An arginine on a strand, with glutamates and aspartates for neighbors, is the most distinctive residue of this site. It belongs to the target, a SnoaL-like domain-containing protein from Gammaproteobacteria, and the binder is a nanobody, a single antibody domain that reaches out with three loops, CDR1, CDR2 and CDR3. Every rise, fall or absence of change described here is a computed estimate, as are the structures; none is a measurement.

Target sequence: MDIEFAKNFSEEWIAAWNCHDIEQIISHYAAELEFTSPLIVARYADPDGTIYSREKLREYFLIGLTNNPALVFKLKQLLLGVNSLTLYYQNARGGETAECFEFNQNNKVIRSVSCYSF
Starting nanobody: EVQLVESGGGLVQAGGSLRLSCAASGSISRILASRWYRQAPGKQRELVASISRRGRIKYVDSVKGRFTISRDNAENTLYLQMNSLKPEDTAVYYCWDLRYSDSEKEYWGQGTQVTVSS

This is the structural model for those sequences.
């Protein structure tokens, strides 16, 4: 994983969420993807817990922004992997999220997994 | 546009095995995910197994270790190998595809009956 890309992605992704800019947030993602979260399981009563397209992910993220109008993420750590990275950050309610991202050759997210503290 | 047809259901003794198939035909578009659902009499339809385009697999706990989902992309066919069948597995089994062309679309099969006698 290119360190300079990873640093820039982390800063831009966090800033986009903190500006509540859905178009900037979603611009990081490929049109077809797999985004898995326990919050998707809970919200949709769907044990698969996965969203498969950017258009549906946009809708899901808008719900998160709408339900959290004071949302601010605070990045705690950037972790690098193989064609992947993880952002560990303080989420909107004082807990922590570890969010893993995998990228395609165009530097768009094709897979993401959200993991939450209790 | 896309038609799904299940086959392979039937009557089997407890402890037996069945292999379900779901053939896709028509205007075949790009697959995002495939699933098997089941619905027992008087109960809600429930997820059994899921496989994503990238090959990520999920099972509900009640079938884990006994059932195996797989997909043959060249033949546009989804499979469910069901081993160690129990009377509690008696249900109508449905295949489900999520596909993408200009948007996401869900497709359902007609269902195939599986009956497990004690």
């Amino acid at each position: 994983m290119d360190i300079e890309f990873a640093k820039n992605f982390s800063e831009e992704w966090i800033a986009a969420w903190n500006c509540h800019d859905i178009e900037q947030i979603i611009s990081h993602y490929a049109a077809e993807l797999e985004f898995t979260s326990p919050l998707i399981v809970a919200r949709y009563a769907d044990p698969d817990g996965t969203i498969y397209s950017r258009e549906k992910l946009r809708e899901y993220f808008l719900i998160g922004l709408t339900n959290n109008p004071a949302l601010v993420f605070k990045l705690k750590q950037l972790l690098l992997g193989v064609n992947s990275l993880t952002l560990y950050y303080q989420n909107a309610r004082g807990g922590e999220t570890a969010e893993c991202f995998e990228f395609n050759q165009n530097n768009k997210v094709i897979r993401s997994v959200s993991c939450y503290s209790f | 546009e896309v038609q799904l047809v299940e086959s392979g259901g039937g009557l089997v003794q407890a402890g037996g095995s069945l292999r379900l198939s779901c053939a896709a035909s028509g205007s075949i578009s790009r697959i995002l995910a495939s699933r098997w659902y089941r619905q027992a009499p008087g109960k809600q339809r429930e997820l059994v197994a899921s496989i994503s385009r990238r090959g990520r697999i999920k099972y509900v706990d009640s079938v884990k270790g006994r059932f195996t989902i797989s997909r043959d992309n060249a033949e546009n066919t989804l499979y469910l190998q069901m081993n160690s069948l129990k009377p509690e597995d008696t249900a109508v089994y449905y295949c489900w595809d999520l596909r993408y062309s200009d948007s996401e679309k869900e497709y359902w099969g007609q269902g195939t009956q599986v009956t497990v006698s004690s």

Both chains are numbered sequentially from their first residue, so nanobody numbers here may differ from antibody schemes. The arginine is Arg111. Around it the target offers the acids Glu32, Glu34, Asp46, Asp48 and Glu55, along with Pro47, Thr50, Tyr52, Ser53 and Lys56. A binder here has to satisfy plenty of negative charge without crowding the positive charge in its midst. The starting nanobody has no reliable predicted placement on the target, so its own contacts cannot be described.

The first candidate carries two replacements: leucine in place of Arg54 in CDR2, and arginine in place of Ser103 in CDR3. For this pair, the model expects binding to rise by a large margin, and both enter the working design. A dependable pose now appears. Leu54 lies against the target's Glu34 and Arg111, and its backbone hydrogen-bonds to Glu34, while Arg103 makes only slight contact with Glu55. One plausible reason is that leucine spares Arg111 a second positive charge nearby, but the two replacements arrive together and neither can be given the credit alone.

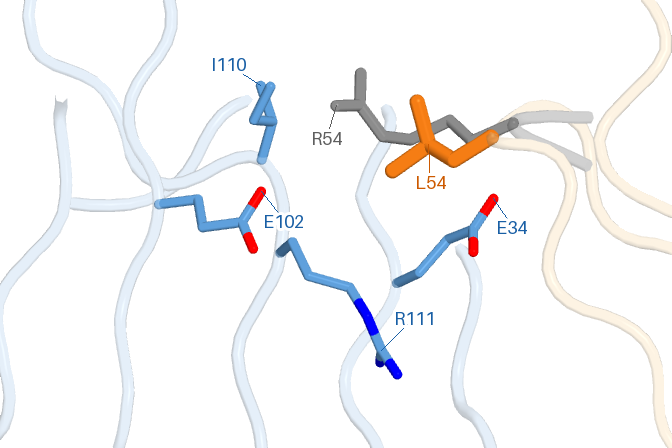
Leucine in place of Arg54, with the old side chain in gray, the new one in orange and the target's Glu34, Glu102, Ile110 and Arg111 in blue. Dashes in these pictures mark polar contacts in a single prediction; the text goes by what most predictions agree on, which may be fewer bonds.

The next candidate puts arginine in place of Glu104 in CDR3. In the presence of Arg104, binding to the target appears greatly diminished in the model, and the working design stays as it is. Glu104 rests on the target's Ser53 and hydrogen-bonds to both its side chain and its backbone. With arginine there, the reliable pose disappears. The swap reverses the charge close to the target's Lys56, which probably suits an acid better than another base.

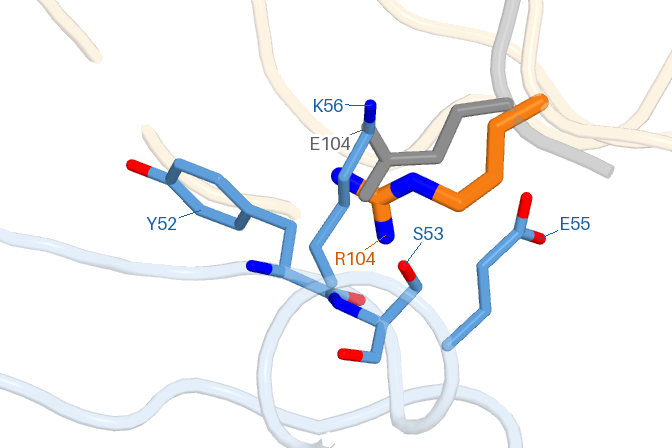
Arginine in place of Glu104, laid onto the earlier design's pose, with the target's Tyr52, Ser53, Glu55 and Lys56.

Now valine takes the place of Ala33 in CDR1. In terms of predicted binding, this is neither a gain nor a loss relative to the working design, which is kept. Alanine and valine both sit against the target's Tyr52. Some packing elsewhere goes missing, from Arg35 on Asp48, Arg56 on Thr50 and Lys58 on Pro47, without a visible cost. Both side chains are small and nonpolar, which may be why the site accepts either.

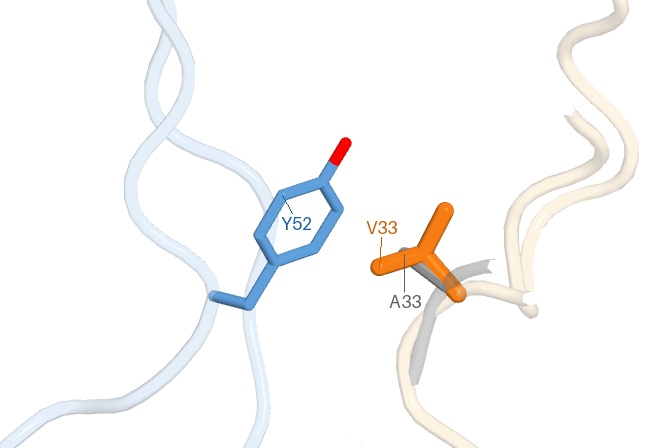
Valine in place of Ala33, with the target's Tyr52.

Another candidate has leucine in place of Arg56 in CDR2. Computed against the working design, it comes out negative for binding, and it is set aside. Arg56 forms a salt bridge with the target's Glu34, hydrogen-bonds to Thr50 and packs against Thr50 and Arg111, despite the like charge of Arg111 close by. Leu56 only grazes these residues. Lys58 gains a hydrogen bond to the backbone of Asp48 but loses its packing on Pro47. The likely reason for the fall is that leucine can neither pair with an acid nor hydrogen-bond through its side chain.

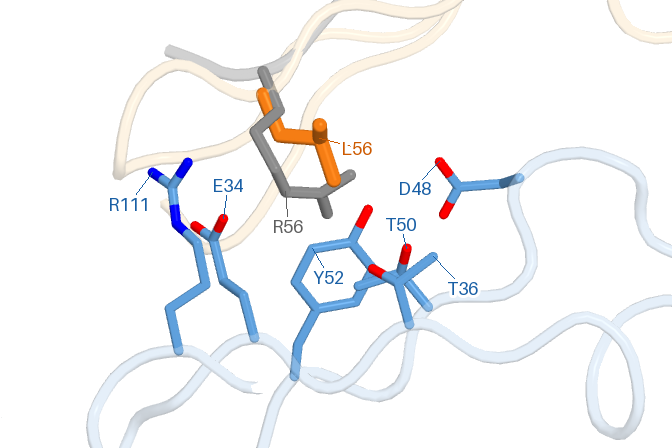
Leucine in place of Arg56, with the target's Glu34, Thr36, Asp48, Thr50, Tyr52 and Arg111.

In CDR1, threonine replaces Arg30. The binder bearing Thr30 is predicted to stick to the target about as well as the working design, which does not change. Arg30 packs against the target's Glu32 and pairs with its charge; Thr30 keeps the packing and gives up the salt bridge. The loss may matter little because the binder's Arg53 also forms a salt bridge with Glu32.

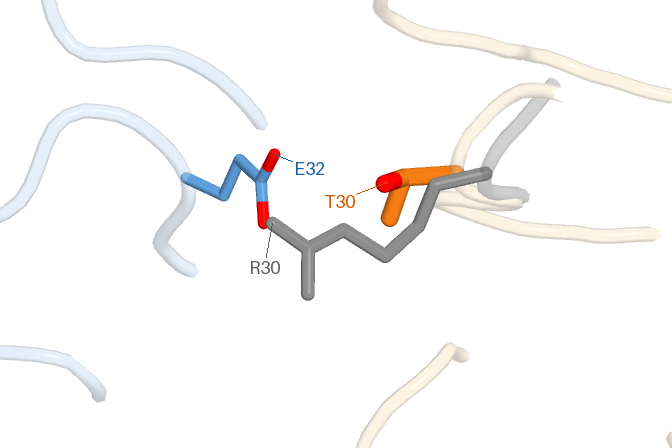
Threonine in place of Arg30, with the target's Glu32.

Asparagine in place of Tyr100, in CDR3, comes next. The substitution is predicted to be neutral with respect to affinity for the target, and Tyr100 stays. Tyrosine packs against the target's Glu32; asparagine does too, and adds a hydrogen bond to it. Elsewhere, Lys58 gains a hydrogen bond to the backbone of Pro47, while Arg53 loses its salt bridge with Glu32, Arg56 its packing on Thr50 and Glu104 its hydrogen bond to the backbone of Ser53. Perhaps the polar amide makes up for the missing ring, with gains and losses roughly cancelling.

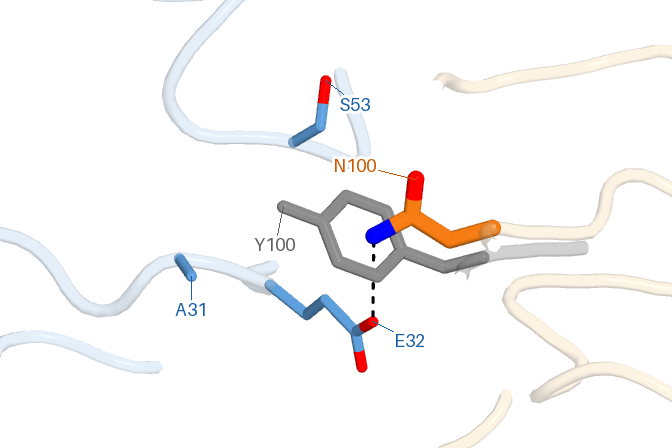
Asparagine in place of Tyr100, with the target's Ala31, Glu32 and Ser53.

Histidine then stands in place of Arg103 in CDR3. For His103, the model expects binding to hold, and the working design keeps its arginine. Arg103 touches the target's Glu55 only lightly, and His103 has no lasting contact with the target at all. Glu104 also loses its hydrogen bond to the backbone of Ser53. A side chain that contributes so little contact probably has little to lose.

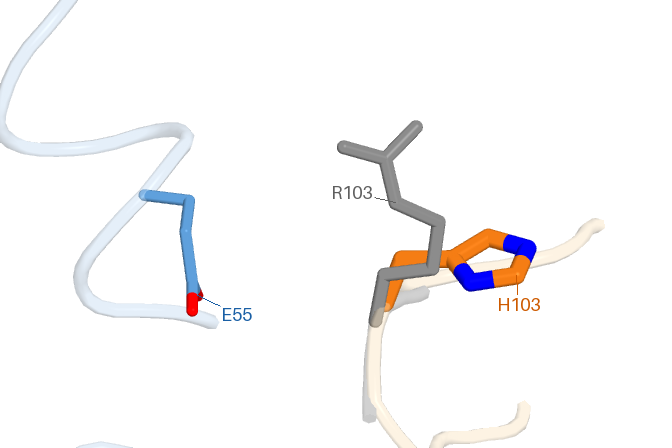
Histidine in place of Arg103, with the target's Glu55.

Back in CDR2, phenylalanine replaces Leu54. In the presence of Phe54, binding to the target appears strongly diminished in the model, and leucine is retained. Leu54 packs between its contacts with Glu34 and Arg111 and hydrogen-bonds to Glu34 through its backbone; with phenylalanine no trustworthy pose remains. The aromatic ring is bulkier than leucine's side chain, and is probably too large here.

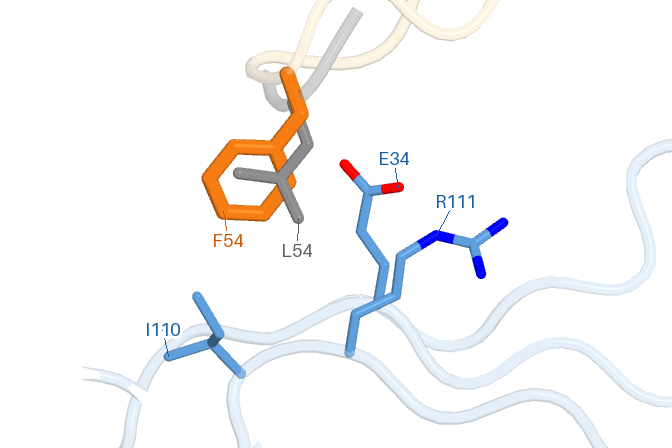
Phenylalanine in place of Leu54, with the target's Glu34, Ile110 and Arg111.

A double candidate pairs valine in place of Ala33 with arginine in place of Leu54. In terms of predicted binding, the pair is a large step backward from the working design, and neither replacement is kept. Val33 still packs on the target's Tyr52. Arg54 keeps the backbone hydrogen bond to Glu34, packs on Glu34 and Ile110, and forms a salt bridge with Glu102, but the packing on Arg111 is gone, as is Arg53's backbone hydrogen bond to Glu34. Since valine alone is neutral, suspicion falls on Arg54, whose positive charge may sit poorly near Arg111, although the pair could also interact.

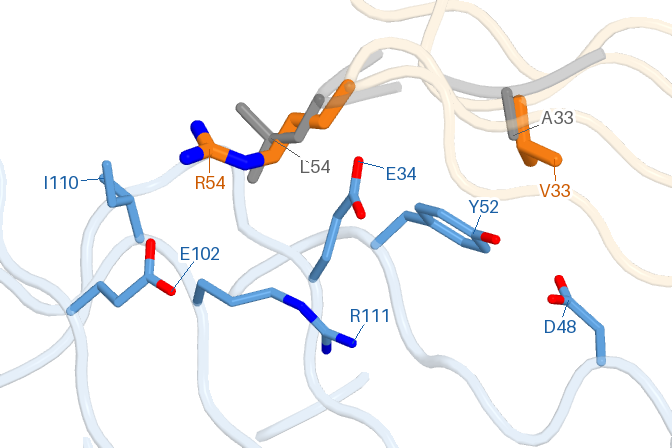
Valine in place of Ala33 and arginine in place of Leu54, with the target's Glu34, Asp48, Tyr52, Glu102, Ile110 and Arg111.

Lysine in place of Arg53, also in CDR2, is a milder exchange of one base for another. Computed against the working design, it comes out positive for binding, and Lys53 is carried forward. Arginine and lysine alike form a salt bridge with the target's Glu32 and a backbone hydrogen bond to Glu34. The only listed change is a loss, Glu104's hydrogen bond to the backbone of Ser53, so the contacts do not explain the improvement.

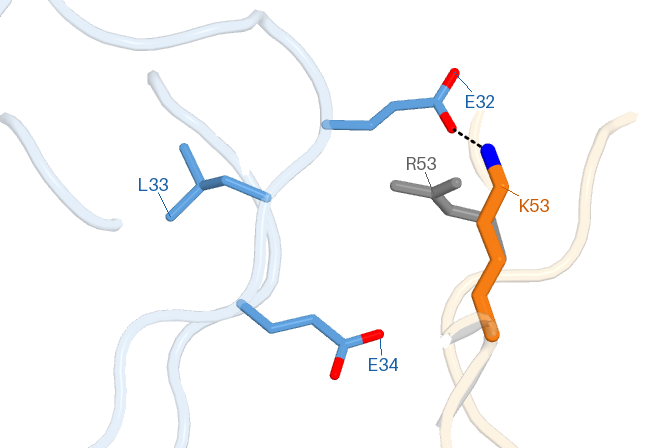
Lysine in place of Arg53, with the target's Glu32, Leu33 and Glu34.

Two CDR3 replacements come together: glutamine in place of Tyr100 and lysine in place of Arg103. The binder bearing both is predicted to stick to the target worse than the working design, and neither is adopted. Tyr100 packs on the target's Glu32 and Ser53, where Gln100 makes only passing contact. Lys103 loses even the light touch on Glu55, and Lys58 trades its packing on Pro47 for a hydrogen bond to that residue's backbone. Glutamine's lack of an aromatic ring may account for the weaker packing, but the two effects cannot be separated.

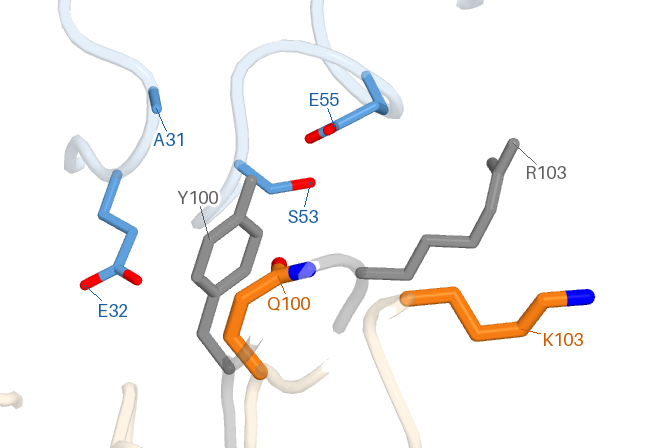
Glutamine in place of Tyr100 and lysine in place of Arg103, with the target's Ala31, Glu32, Ser53 and Glu55.

In CDR1, tryptophan is tried in place of Arg35. The substitution is predicted to reduce affinity for the target severely, and arginine remains. Arg35 forms salt bridges with the target's Asp46 and Asp48 and packs on Asp48. Once tryptophan is there, the model finds no reliable pose. A large, uncharged ring system cannot balance two aspartates, which is the likely difficulty.

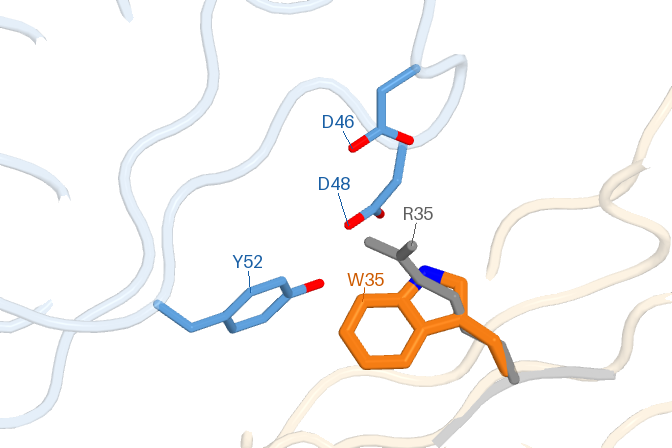
Tryptophan in place of Arg35, laid onto the earlier design's pose, with the target's Asp46, Asp48 and Tyr52.

Tyrosine in place of Lys58 changes the end of CDR2. For Tyr58, the model expects binding to rise, and it joins the working design. Lysine and tyrosine both pack on the target's Pro47, so the type of contact is unchanged. The gain may come from the aromatic ring, which generally suits proline better than a flexible charged chain does.

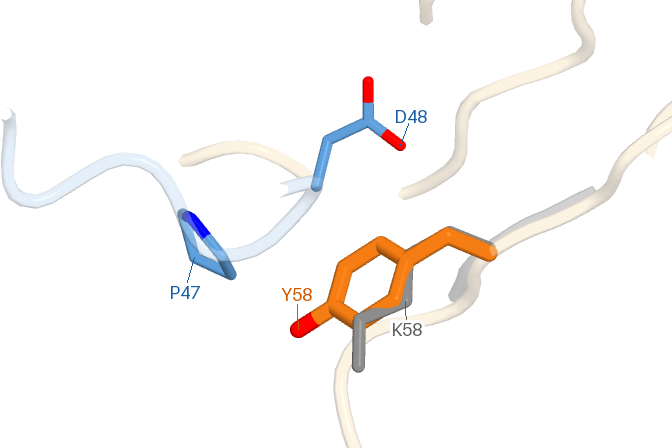
Tyrosine in place of Lys58, with the target's Pro47 and Asp48.

Isoleucine in place of Leu54 is a subtle test, since the two side chains contain the same atoms. In the presence of Ile54, binding to the target appears diminished in the model, and leucine stays. Ile54 still packs on the target's Glu34 but loses the contact with Arg111 and the backbone hydrogen bond to Glu34. Lys53 loses its own backbone hydrogen bond there, and Arg56 its packing on Arg111. Isoleucine branches closer to the backbone, a difference in shape that may be enough to disturb this stretch.

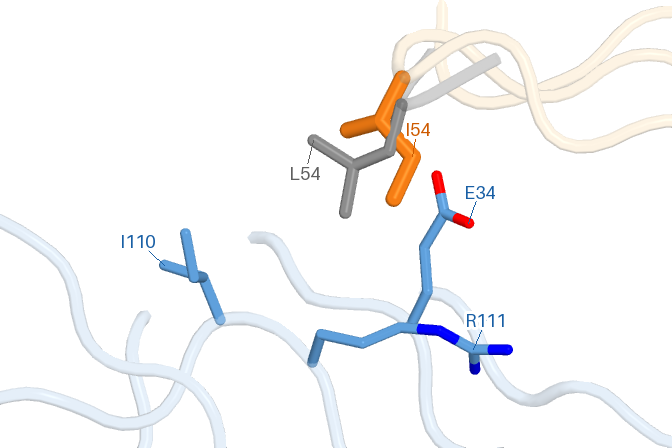
Isoleucine in place of Leu54, with the target's Glu34, Ile110 and Arg111.

Methionine now stands in place of Arg35. In terms of predicted binding, this is a large step backward from the working design, so Arg35 is kept. The salt bridges with the target's Asp46 and Asp48 have no counterpart, and again no dependable pose is found. Methionine is slimmer than tryptophan but equally uncharged, which points to the missing positive charge as the probable problem.

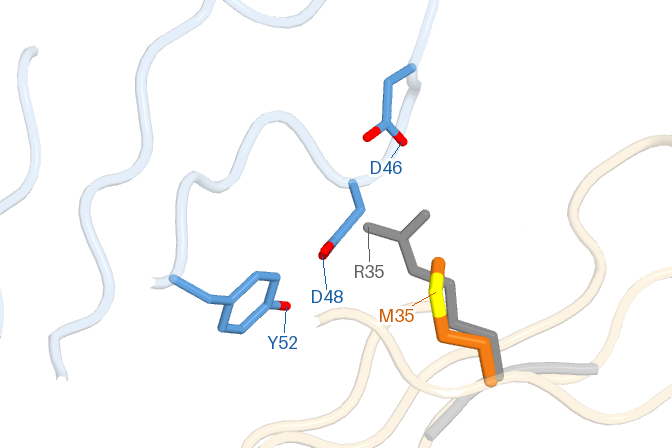
Methionine in place of Arg35, laid onto the earlier design's pose, with the target's Asp46, Asp48 and Tyr52.

Histidine in place of Arg103 returns, this time alongside Lys53 and Tyr58. Computed against the working design, it comes out flat for binding, and arginine stays. Both side chains make just a faint contact with the target's Glu55, though Glu104 loses its packing on Ser53. The result agrees with the earlier one: this position seems to carry little weight.

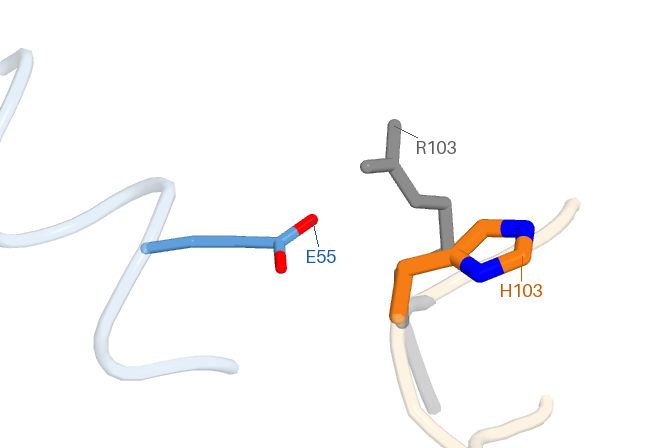
Histidine in place of Arg103, in the updated working design, with the target's Glu55.

Asparagine in place of Tyr58 probes CDR2 once more. The binder bearing Asn58 is predicted to stick to the target worse than the working design, which keeps tyrosine. Tyr58 packs on the target's Pro47, whereas Asn58 only brushes Asp48. Packing by Arg56 on Thr50 and by Glu104 on Ser53 is also lost. The small polar side chain probably offers too little surface to cover the proline.

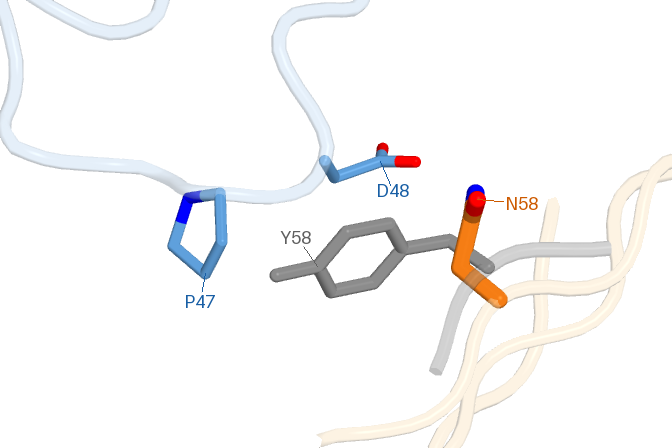
Asparagine in place of Tyr58, with the target's Pro47 and Asp48.

The overall best is therefore the working design with Leu54, Arg103, Lys53 and Tyr58, predicted to be far better than the starting nanobody.

Final nanobody: EVQLVESGGGLVQAGGSLRLSCAASGSISRILASRWYRQAPGKQRELVASISKLGRIYYVDSVKGRFTISRDNAENTLYLQMNSLKPEDTAVYYCWDLRYSDREKEYWGQGTQVTVSS

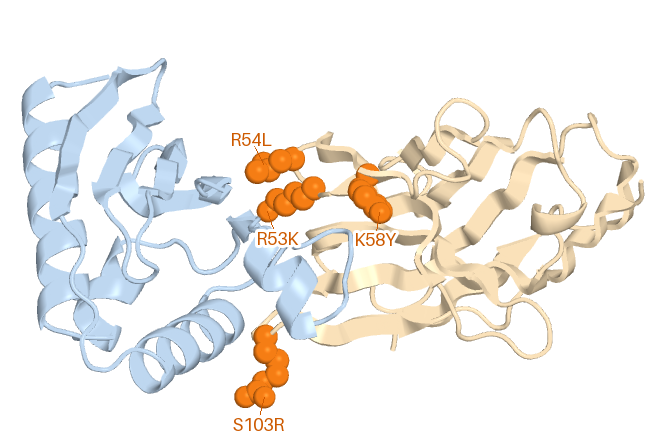
The whole final complex, with the target in pale blue, the binder in pale orange and the side chains that differ from the start as orange spheres.

What this target wants, as far as the predictions go, is positive charge placed precisely against its acids. Position 35 needs it most clearly: arginine meets Asp46 and Asp48, and both uncharged replacements fail badly. Arg56 serves Glu34 and Thr50, and leucine is a poor substitute. At position 53 lysine is favored over arginine, for reasons the contacts leave open. Position 54 favors leucine, beside Glu34 and Arg111; phenylalanine and isoleucine both do worse, and arginine does too, though only tested there with Val33. Position 58 favors an aromatic side chain against Pro47, and position 104 favors an acid near Ser53 and Lys56, on the evidence of one replacement.

Other positions are more forgiving. Valine at 33, threonine at 30 and histidine at 103 change little. Position 100 accepts asparagine, while glutamine is in doubt because it was tried only together with Lys103. The predictions therefore favor keeping the charged anchors, avoiding bulk or extra positive charge at position 54, and avoiding a reversed charge at position 104.